A helical minibinder against a RICIN domain-containing protein

The target was a RICIN domain-containing protein from Streptomycetaceae, possibly a single domain of it: MNTSAWYKLVNSNSGKCVDASGAGTANGTALLQWSCGGQSNQQWQFGATDSGYYMITNRNSAANRQVIDDPAASGADGTALDTWTQDGGANQQWLPVGQSDGSYHFVSRASGKCLDITGAATADGTLVEQWTCNGGSNQSFQLASS

The starting binder had 63 residues: REGLSEEEKAELIAEYDEKAAELFEEFKAAMGKYPGSEENIAKRREIMREYAEKVRALVKEYQ

Predicted starting complex, target first:
């Protein structure tokens, strides 16, 4: 992956994009899937930390350094993910694991769980959560250059 | 639900989509009562958790 690029994260199951809800810029903005468009709240940049982990910054809220965040470093399946001002915590760091078809799954440094579209649902507004990594297509994402 | 025609599957998908849209509108309304701020973080997370549980239940109903 190119750390200078802005990517859409396209879910393999639904074909929809990871989206910062309502183009929100505040801490605790919900992360959901939504029909892909050109808007910056669906665009993400990978900033390397160490050991192959990355913070994943939202373009729309980059002035506030908002990244994909596991709230309170939860270890629970079904914890809804949000955006939050980067603080260096392991709960804001994700390991991109490449797959043979060019897609990725993303493993939380804090919990060891994966980015997951709730229930493998396909509707707009379905939350992104963490869940035990299971190889499901709802945990698989294509990086599409913006 | 096995043994369904393509037409029957399409009807179930449409029914699911309608119910999913209703859940999302309820979610938006609930989140709107607690704007993004440090004060509201715990309540917003609770609303998100409850919504995710309802989505999971809806998905299971249509499997």
């Amino acid at each position: 992956m190119n750390t200078s690029a802005w990517y859409k994260l396209v879910n393999s199951n639904s074909g929809k994009c990871v989206d910062a809800s309502g183009a929100g810029t505040a801490n605790g903005t919900a992360l959901l899937q939504w029909s892909c468009g050109g808007q910056s709240n669906q665009q993400w940049q990978f900033g390397a930390t160490d050991s192959g982990y990355y913070m994943i910054t939202n373009r729309n809220s980059a002035a506030n350094r908002q990244v994909i965040d596991d709230p309170a470093a939860s270890g629970a399946d079904g914890t809804a993910l949000d955006t939050w001002t980067q603080d260096g915590g392991a709960n804001q760091q994700w390991l991109p694991v490449g797959q043979s078809d060019g897609s990725y799954h993303f493993v939380s440094r804090a919990s060891g769980k994966c980015l997951d579209i709730t229930g493998a649902a396909t509707a707009d507004g379905t939350l992104v959560e963490q869940w035990t990594c299971n190889g499901g297509s709802n945990q698989s994402f294509q990086l599409a250059s913006s | 639900r096995e043994g369904l025609s393509e037409e029957e599957k399409a009807e179930l998908i449409a029914e699911y989509d309608e119910k999913a849209a209703e859940l999302f509108e309820e979610f938006k309304a609930a989140m709107g009562k607690y704007p993004g701020s440090e004060e509201n973080i715990a309540k917003r997370r609770e609303i998100m958790r409850e919504y995710a549980e309802k989505v999971r239940a809806l998905v299971k109903e249509y499997q």

The site combined strands and loops, with nonpolar target residues such as Leu32, Trp34, Trp84 and Leu127 alongside the acidic Asp69, Asp82 and Glu129. The binder's first helix rested Phe24 against Leu32, Trp34 and Gly125. Its second helix made most of the contacts, with Met48 lying on the target's Ala30, Ala80 and Leu127, and Tyr51 hydrogen-bonding to the backbone of Gly125. All structures and outcomes here were computed, not measured, and real binding may differ.

The first design, F24E+E38Y+V59I, ranked worse than the start. It could not be placed reliably on the target. Putting a charge where the binder's Phe24 had covered nonpolar surface was a plausible cause, although the substitutions were not separated.

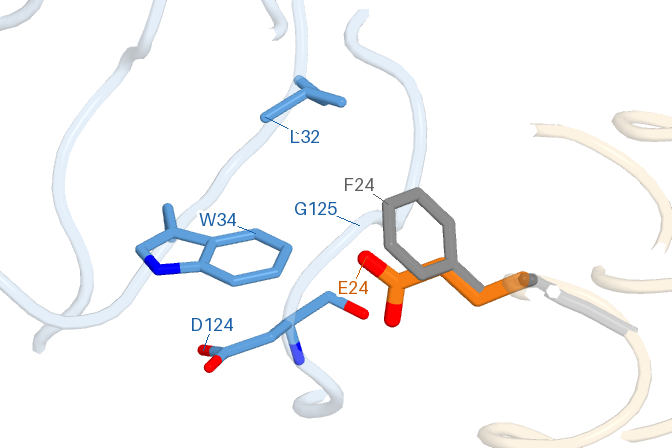
F24E laid onto the earlier pose near Leu32, Trp34 and Gly125, with the old side chain gray, the new one orange and target residues blue. Only one of the repeated predictions is pictured each time, with dashes for its possible hydrogen bonds; the text goes by what most predictions agree on, which may be fewer bonds.

R49K left the ranking essentially unchanged, and the start remained the running best. Neither arginine nor lysine at this second-helix position kept contact with the target.

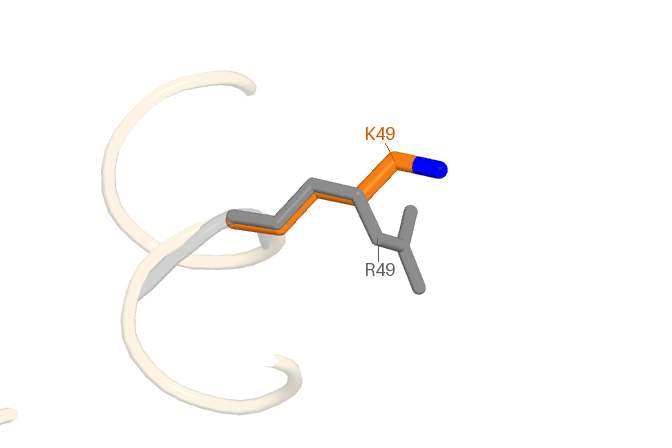
R49K, with no target residue close enough to draw.

I41R was predicted to stabilize the complex greatly and became the running best. On the second helix, isoleucine had touched only the target's Trp84. Arginine kept that contact, formed a salt bridge with Asp69, and lay against Pro71 while hydrogen-bonding to its backbone. Its long stem and charged tip apparently suited an aromatic ring bordered by acid. Elsewhere, the binder's Phe27 reached Leu127 and Arg44 bonded to the backbone of Gly28, while Arg45 lost its salt bridge to Asp82, and Tyr51 and Arg56 gave up some packing.

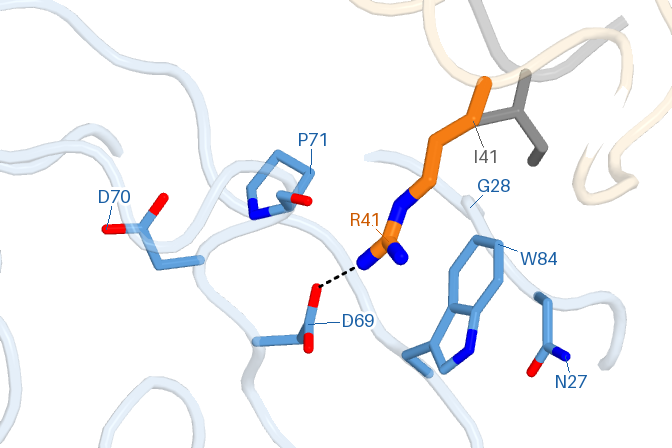
I41R beside the target's Asp69, Pro71 and Trp84.

D17I+R44W+R56N gave a far poorer predicted binder. No dependable bound arrangement emerged. The binder's Asp17 had only grazed the target, but Arg44 had bonded to Gly28 and Arg56 had paired with Glu129, so losing these polar links may have been responsible.

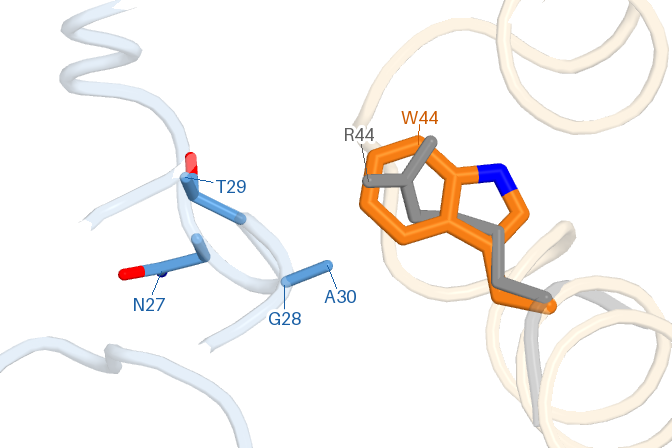
R44W laid onto the earlier pose, near target residues Asn27 to Ala30.

With A52L+A57E, the modelled interface deteriorated. On the second helix, Ala52 had scarcely reached the target's Thr118, whereas leucine pressed against Ala80, Thr118 and Glu129; position 57 stayed out of contact. The binder's Arg56 regained Trp131, but Arg41 lost its packing against Pro71 and Val59 left Ala121. Those losses or the added negative charge may have outweighed the gains.

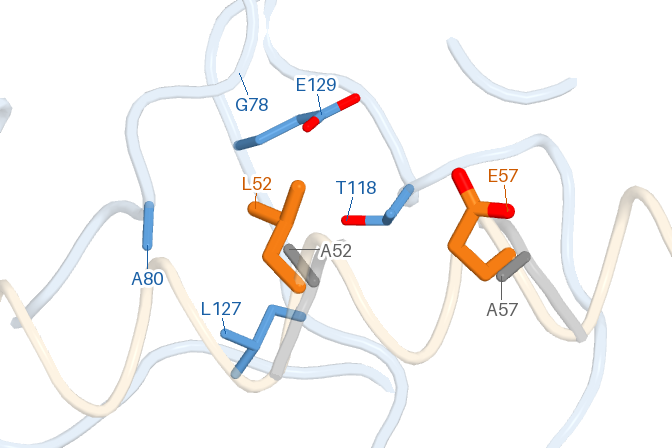
A52L+A57E, with target residues including Ala80, Thr118 and Glu129.

G32D+R49K ranked better and was carried forward with I41R. Neither position held a lasting contact with the target, so the contacts did not explain the gain. The earlier neutrality of R49K pointed toward Asp32 on the first helix, but that substitution was never tried alone.

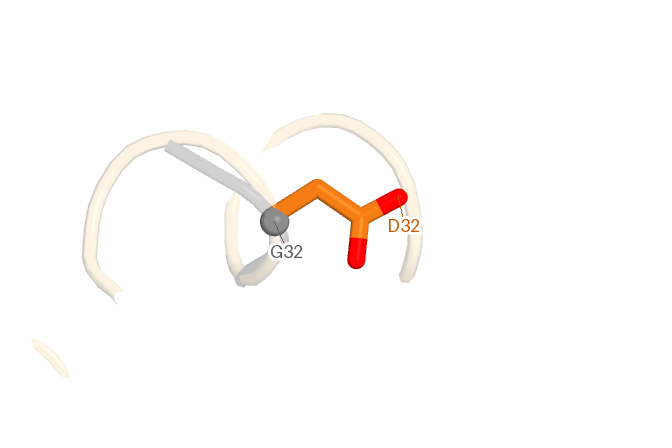
G32D, with no target residue within drawing distance.

S5T+A52L+K54R was predicted to be tolerated, without advantage, and was not kept. The binder's Leu52 spread over the target's Gly78, Ala80, Thr118, Leu127 and Glu129, while Arg56 traded Thr118 for Trp131. Binder positions 5, in a loop, and 54, on the second helix, remained clear of the target. Broader packing thus brought no net benefit in this combination.

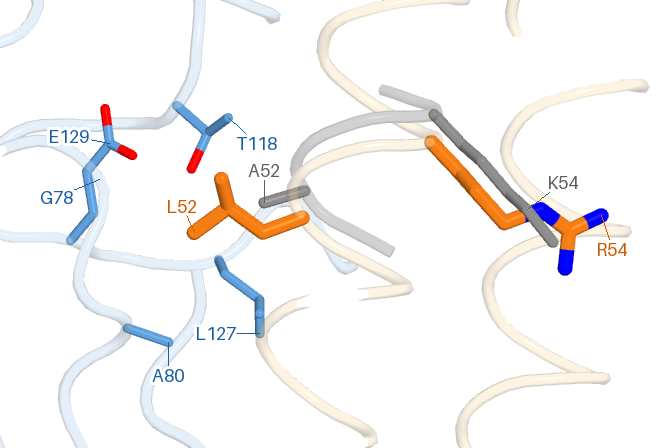
A52L+K54R, with target residues including Gly78, Thr118 and Leu127.

Y16F+Q63A was predicted to destabilize the complex. On the first helix, Tyr16 had brushed the target's Ala121 and Ala123, and phenylalanine brushed only Ala123. The binder's terminal residue made no steady contact in either form. Such small differences left the outcome largely unexplained.

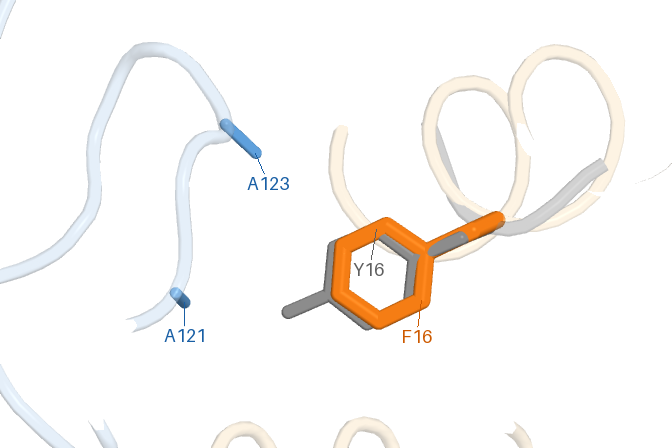
Y16F near the target's Ala121 and Ala123.

F24Y+F27K+A52K ranked far worse. Its position on the target was uncertain. Lysines replaced the binder's Phe27, which had rested on Leu127, and Ala52, close to Thr118. The cost of burying charge against largely nonpolar surface offered a possible explanation.

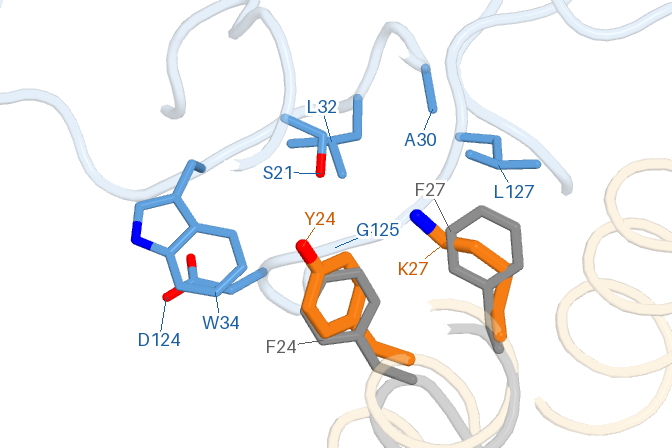
F24Y+F27K laid onto the earlier pose, near the target's Leu32, Trp34 and Leu127.

F24Y alone ranked level with the running best and was not adopted. Tyrosine covered the target's Leu32, Trp34 and Gly125 as phenylalanine had, and the binder's Val55 picked up Thr118. The hydroxyl seemed acceptable, which cast suspicion on one or both lysines in the preceding design.

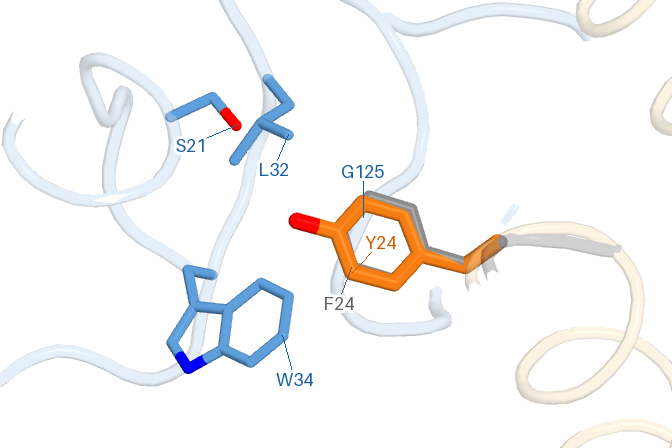
F24Y beside the target's Ser21, Leu32, Trp34 and Gly125.

R41K was predicted to be severely damaging. In the running best, Arg41 bridged to the target's Asp69 and Asp82 and lay against Pro71 and Trp84. Lysine retained only Trp84, and new packing by the binder's Val55 and Arg56 did not compensate. Positive charge alone was apparently insufficient: arginine reaches farther, and its flat guanidinium group can donate hydrogen bonds in several directions.

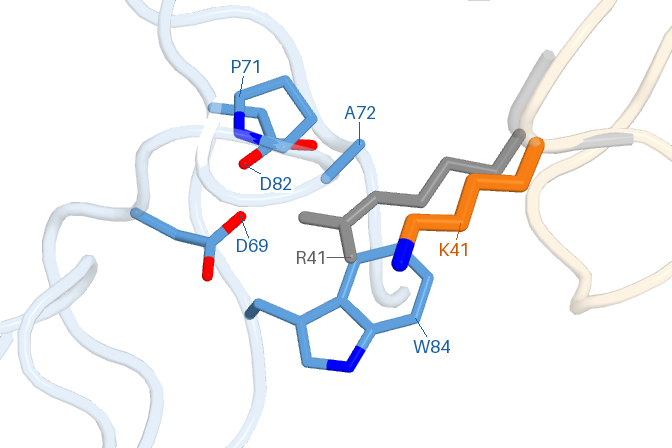
R41K among the target's Asp69, Pro71, Asp82 and Trp84.

The modelled interface deteriorated sharply with R41V+R45L+A52S. The binder's Val41 still met Trp84 but could form no salt bridges. Leu45 kept the target's Pro71 and added Ala72, while Ser52 only skimmed Thr118 and Leu127. Given the lysine result, removal of Arg41 was the likeliest cause, though it was not isolated here.

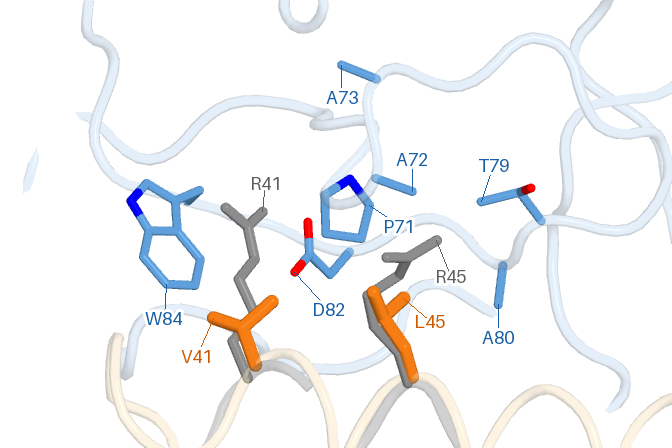
R41V+R45L near the target's Pro71, Ala72, Asp82 and Trp84.

E38P+A52L was a poorer predicted binder. Leucine again filled the space by the target's Ala80 and Thr118, but proline lost the contact that the binder's Glu38 had made with Trp84. Proline also lacks a backbone amide hydrogen and may have disturbed the second helix near Arg41.

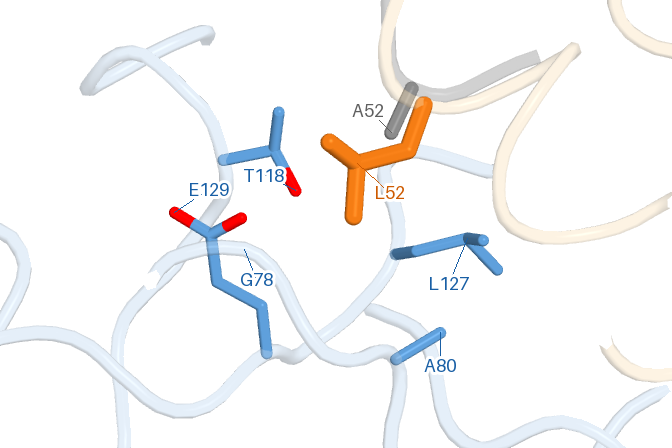
A52L with the target's Gly78, Ala80, Thr118 and Glu129.

I13Q+K28E+A52L was predicted to be advantageous and became the running best. On the first helix, Gln13 hydrogen-bonded to the target's Thr122, where isoleucine had made no steady contact; position 28 stayed off the interface. Leu52 settled against Gly78, Ala80, Thr118 and Glu129, as the binder's Arg56 moved from Thr118 to Trp131 and Val59 left Ala121. No single substitution could be credited, especially since other designs carrying Leu52 had ranked level or worse.

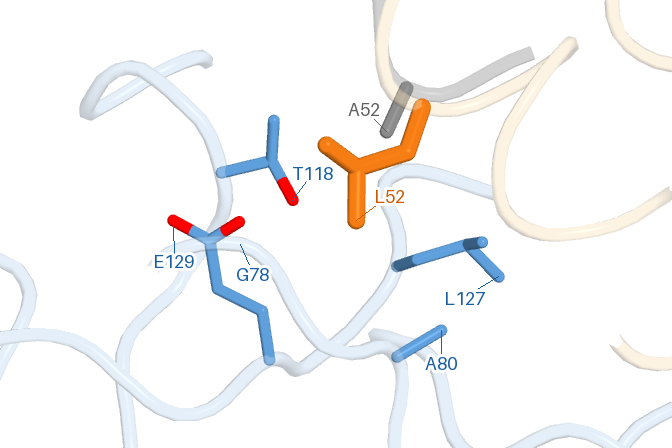
A52L beside the target's Gly78, Ala80, Thr118 and Glu129.

F24Y, repeated on this new background, again made no appreciable difference to the ranking and was not kept. Either ring lay on the target's Leu32, Trp34 and Gly125, suggesting that the hydroxyl added little.

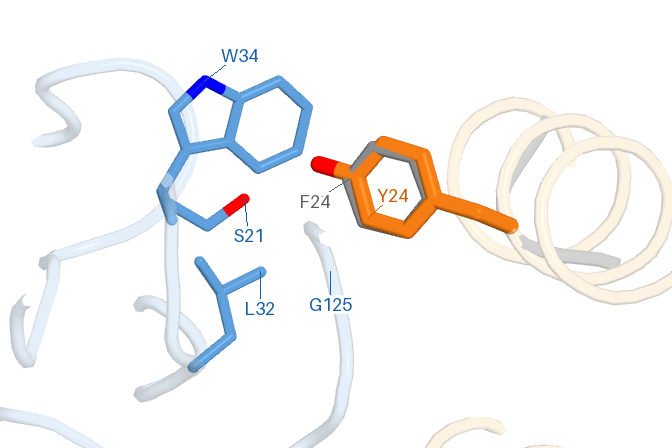
F24Y with the target's Leu32, Trp34 and Gly125.

A20S was predicted to be neutral, leaving the running best in place. Serine, like alanine, only grazed the target's Ala123 from the first helix. The bond between the binder's Gln13 and Thr122 disappeared without evident penalty, which raised doubt about its importance.

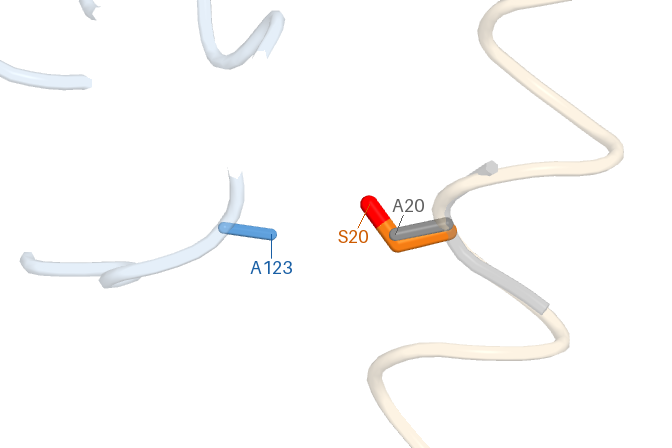
A20S near the target's Ala123.

F24I was predicted to destabilize the complex greatly. The binder no longer had a well-defined placement. Isoleucine is nonpolar but shorter and branched near the backbone, so the patch formed by the target's Leu32, Trp34 and Gly125 probably needed the reach and flat face of an aromatic ring.

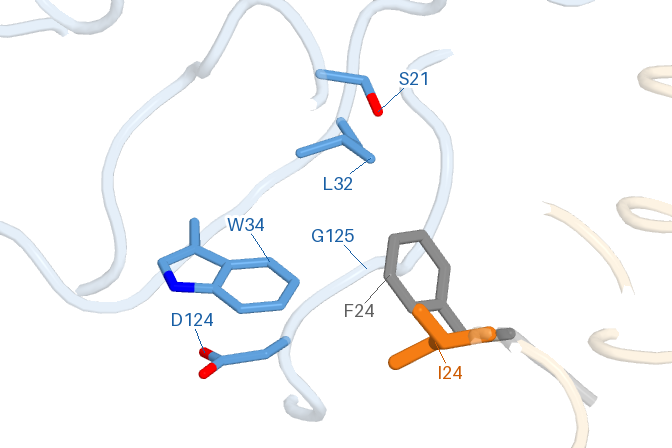
F24I laid onto the earlier pose, near the target's Leu32, Trp34 and Gly125.

The best design overall, I13Q+K28E+G32D+I41R+R49K+A52L, ranked far better than the start and had a confidently predicted interface: REGLSEEEKAELQAEYDEKAAELFEEFEAAMDKYPGSEENRAKRREIMKEYLEKVRALVKEYQ

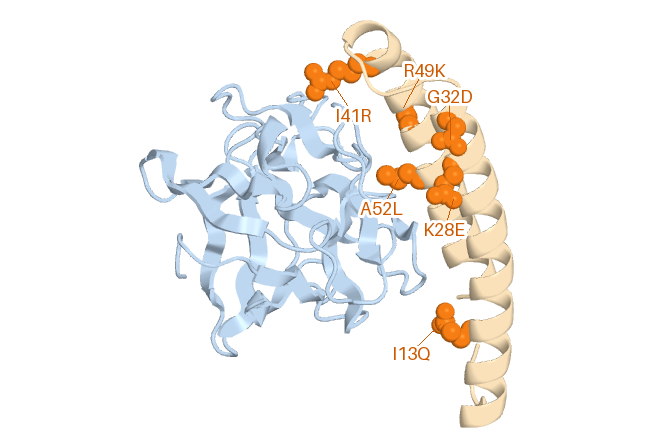
The whole final complex, with the target pale blue, the binder pale orange and side chains that differ from the start as orange spheres.

The predictions most clearly favored arginine at binder position 41, pairing with the target's Asp69 beside Pro71 and Trp84, and phenylalanine or tyrosine at position 24, over Leu32 and Trp34. The binder's Phe27, Met48 and Tyr51 covered the target's Leu127, Arg44 and Tyr51 bonded to its backbone, and Arg56 paired with Glu129, although none of these was tested singly. Leucine at 52 and glutamine at 13 added contacts of uncertain individual value. The predictions argued against lysine at 41 and isoleucine at 24, despite their conserved charge or nonpolar character. On the weaker evidence of combined substitutions, they also disfavored charge at 24 or 27, proline at 38, valine at 41, and removal of the arginines at 44 and 56.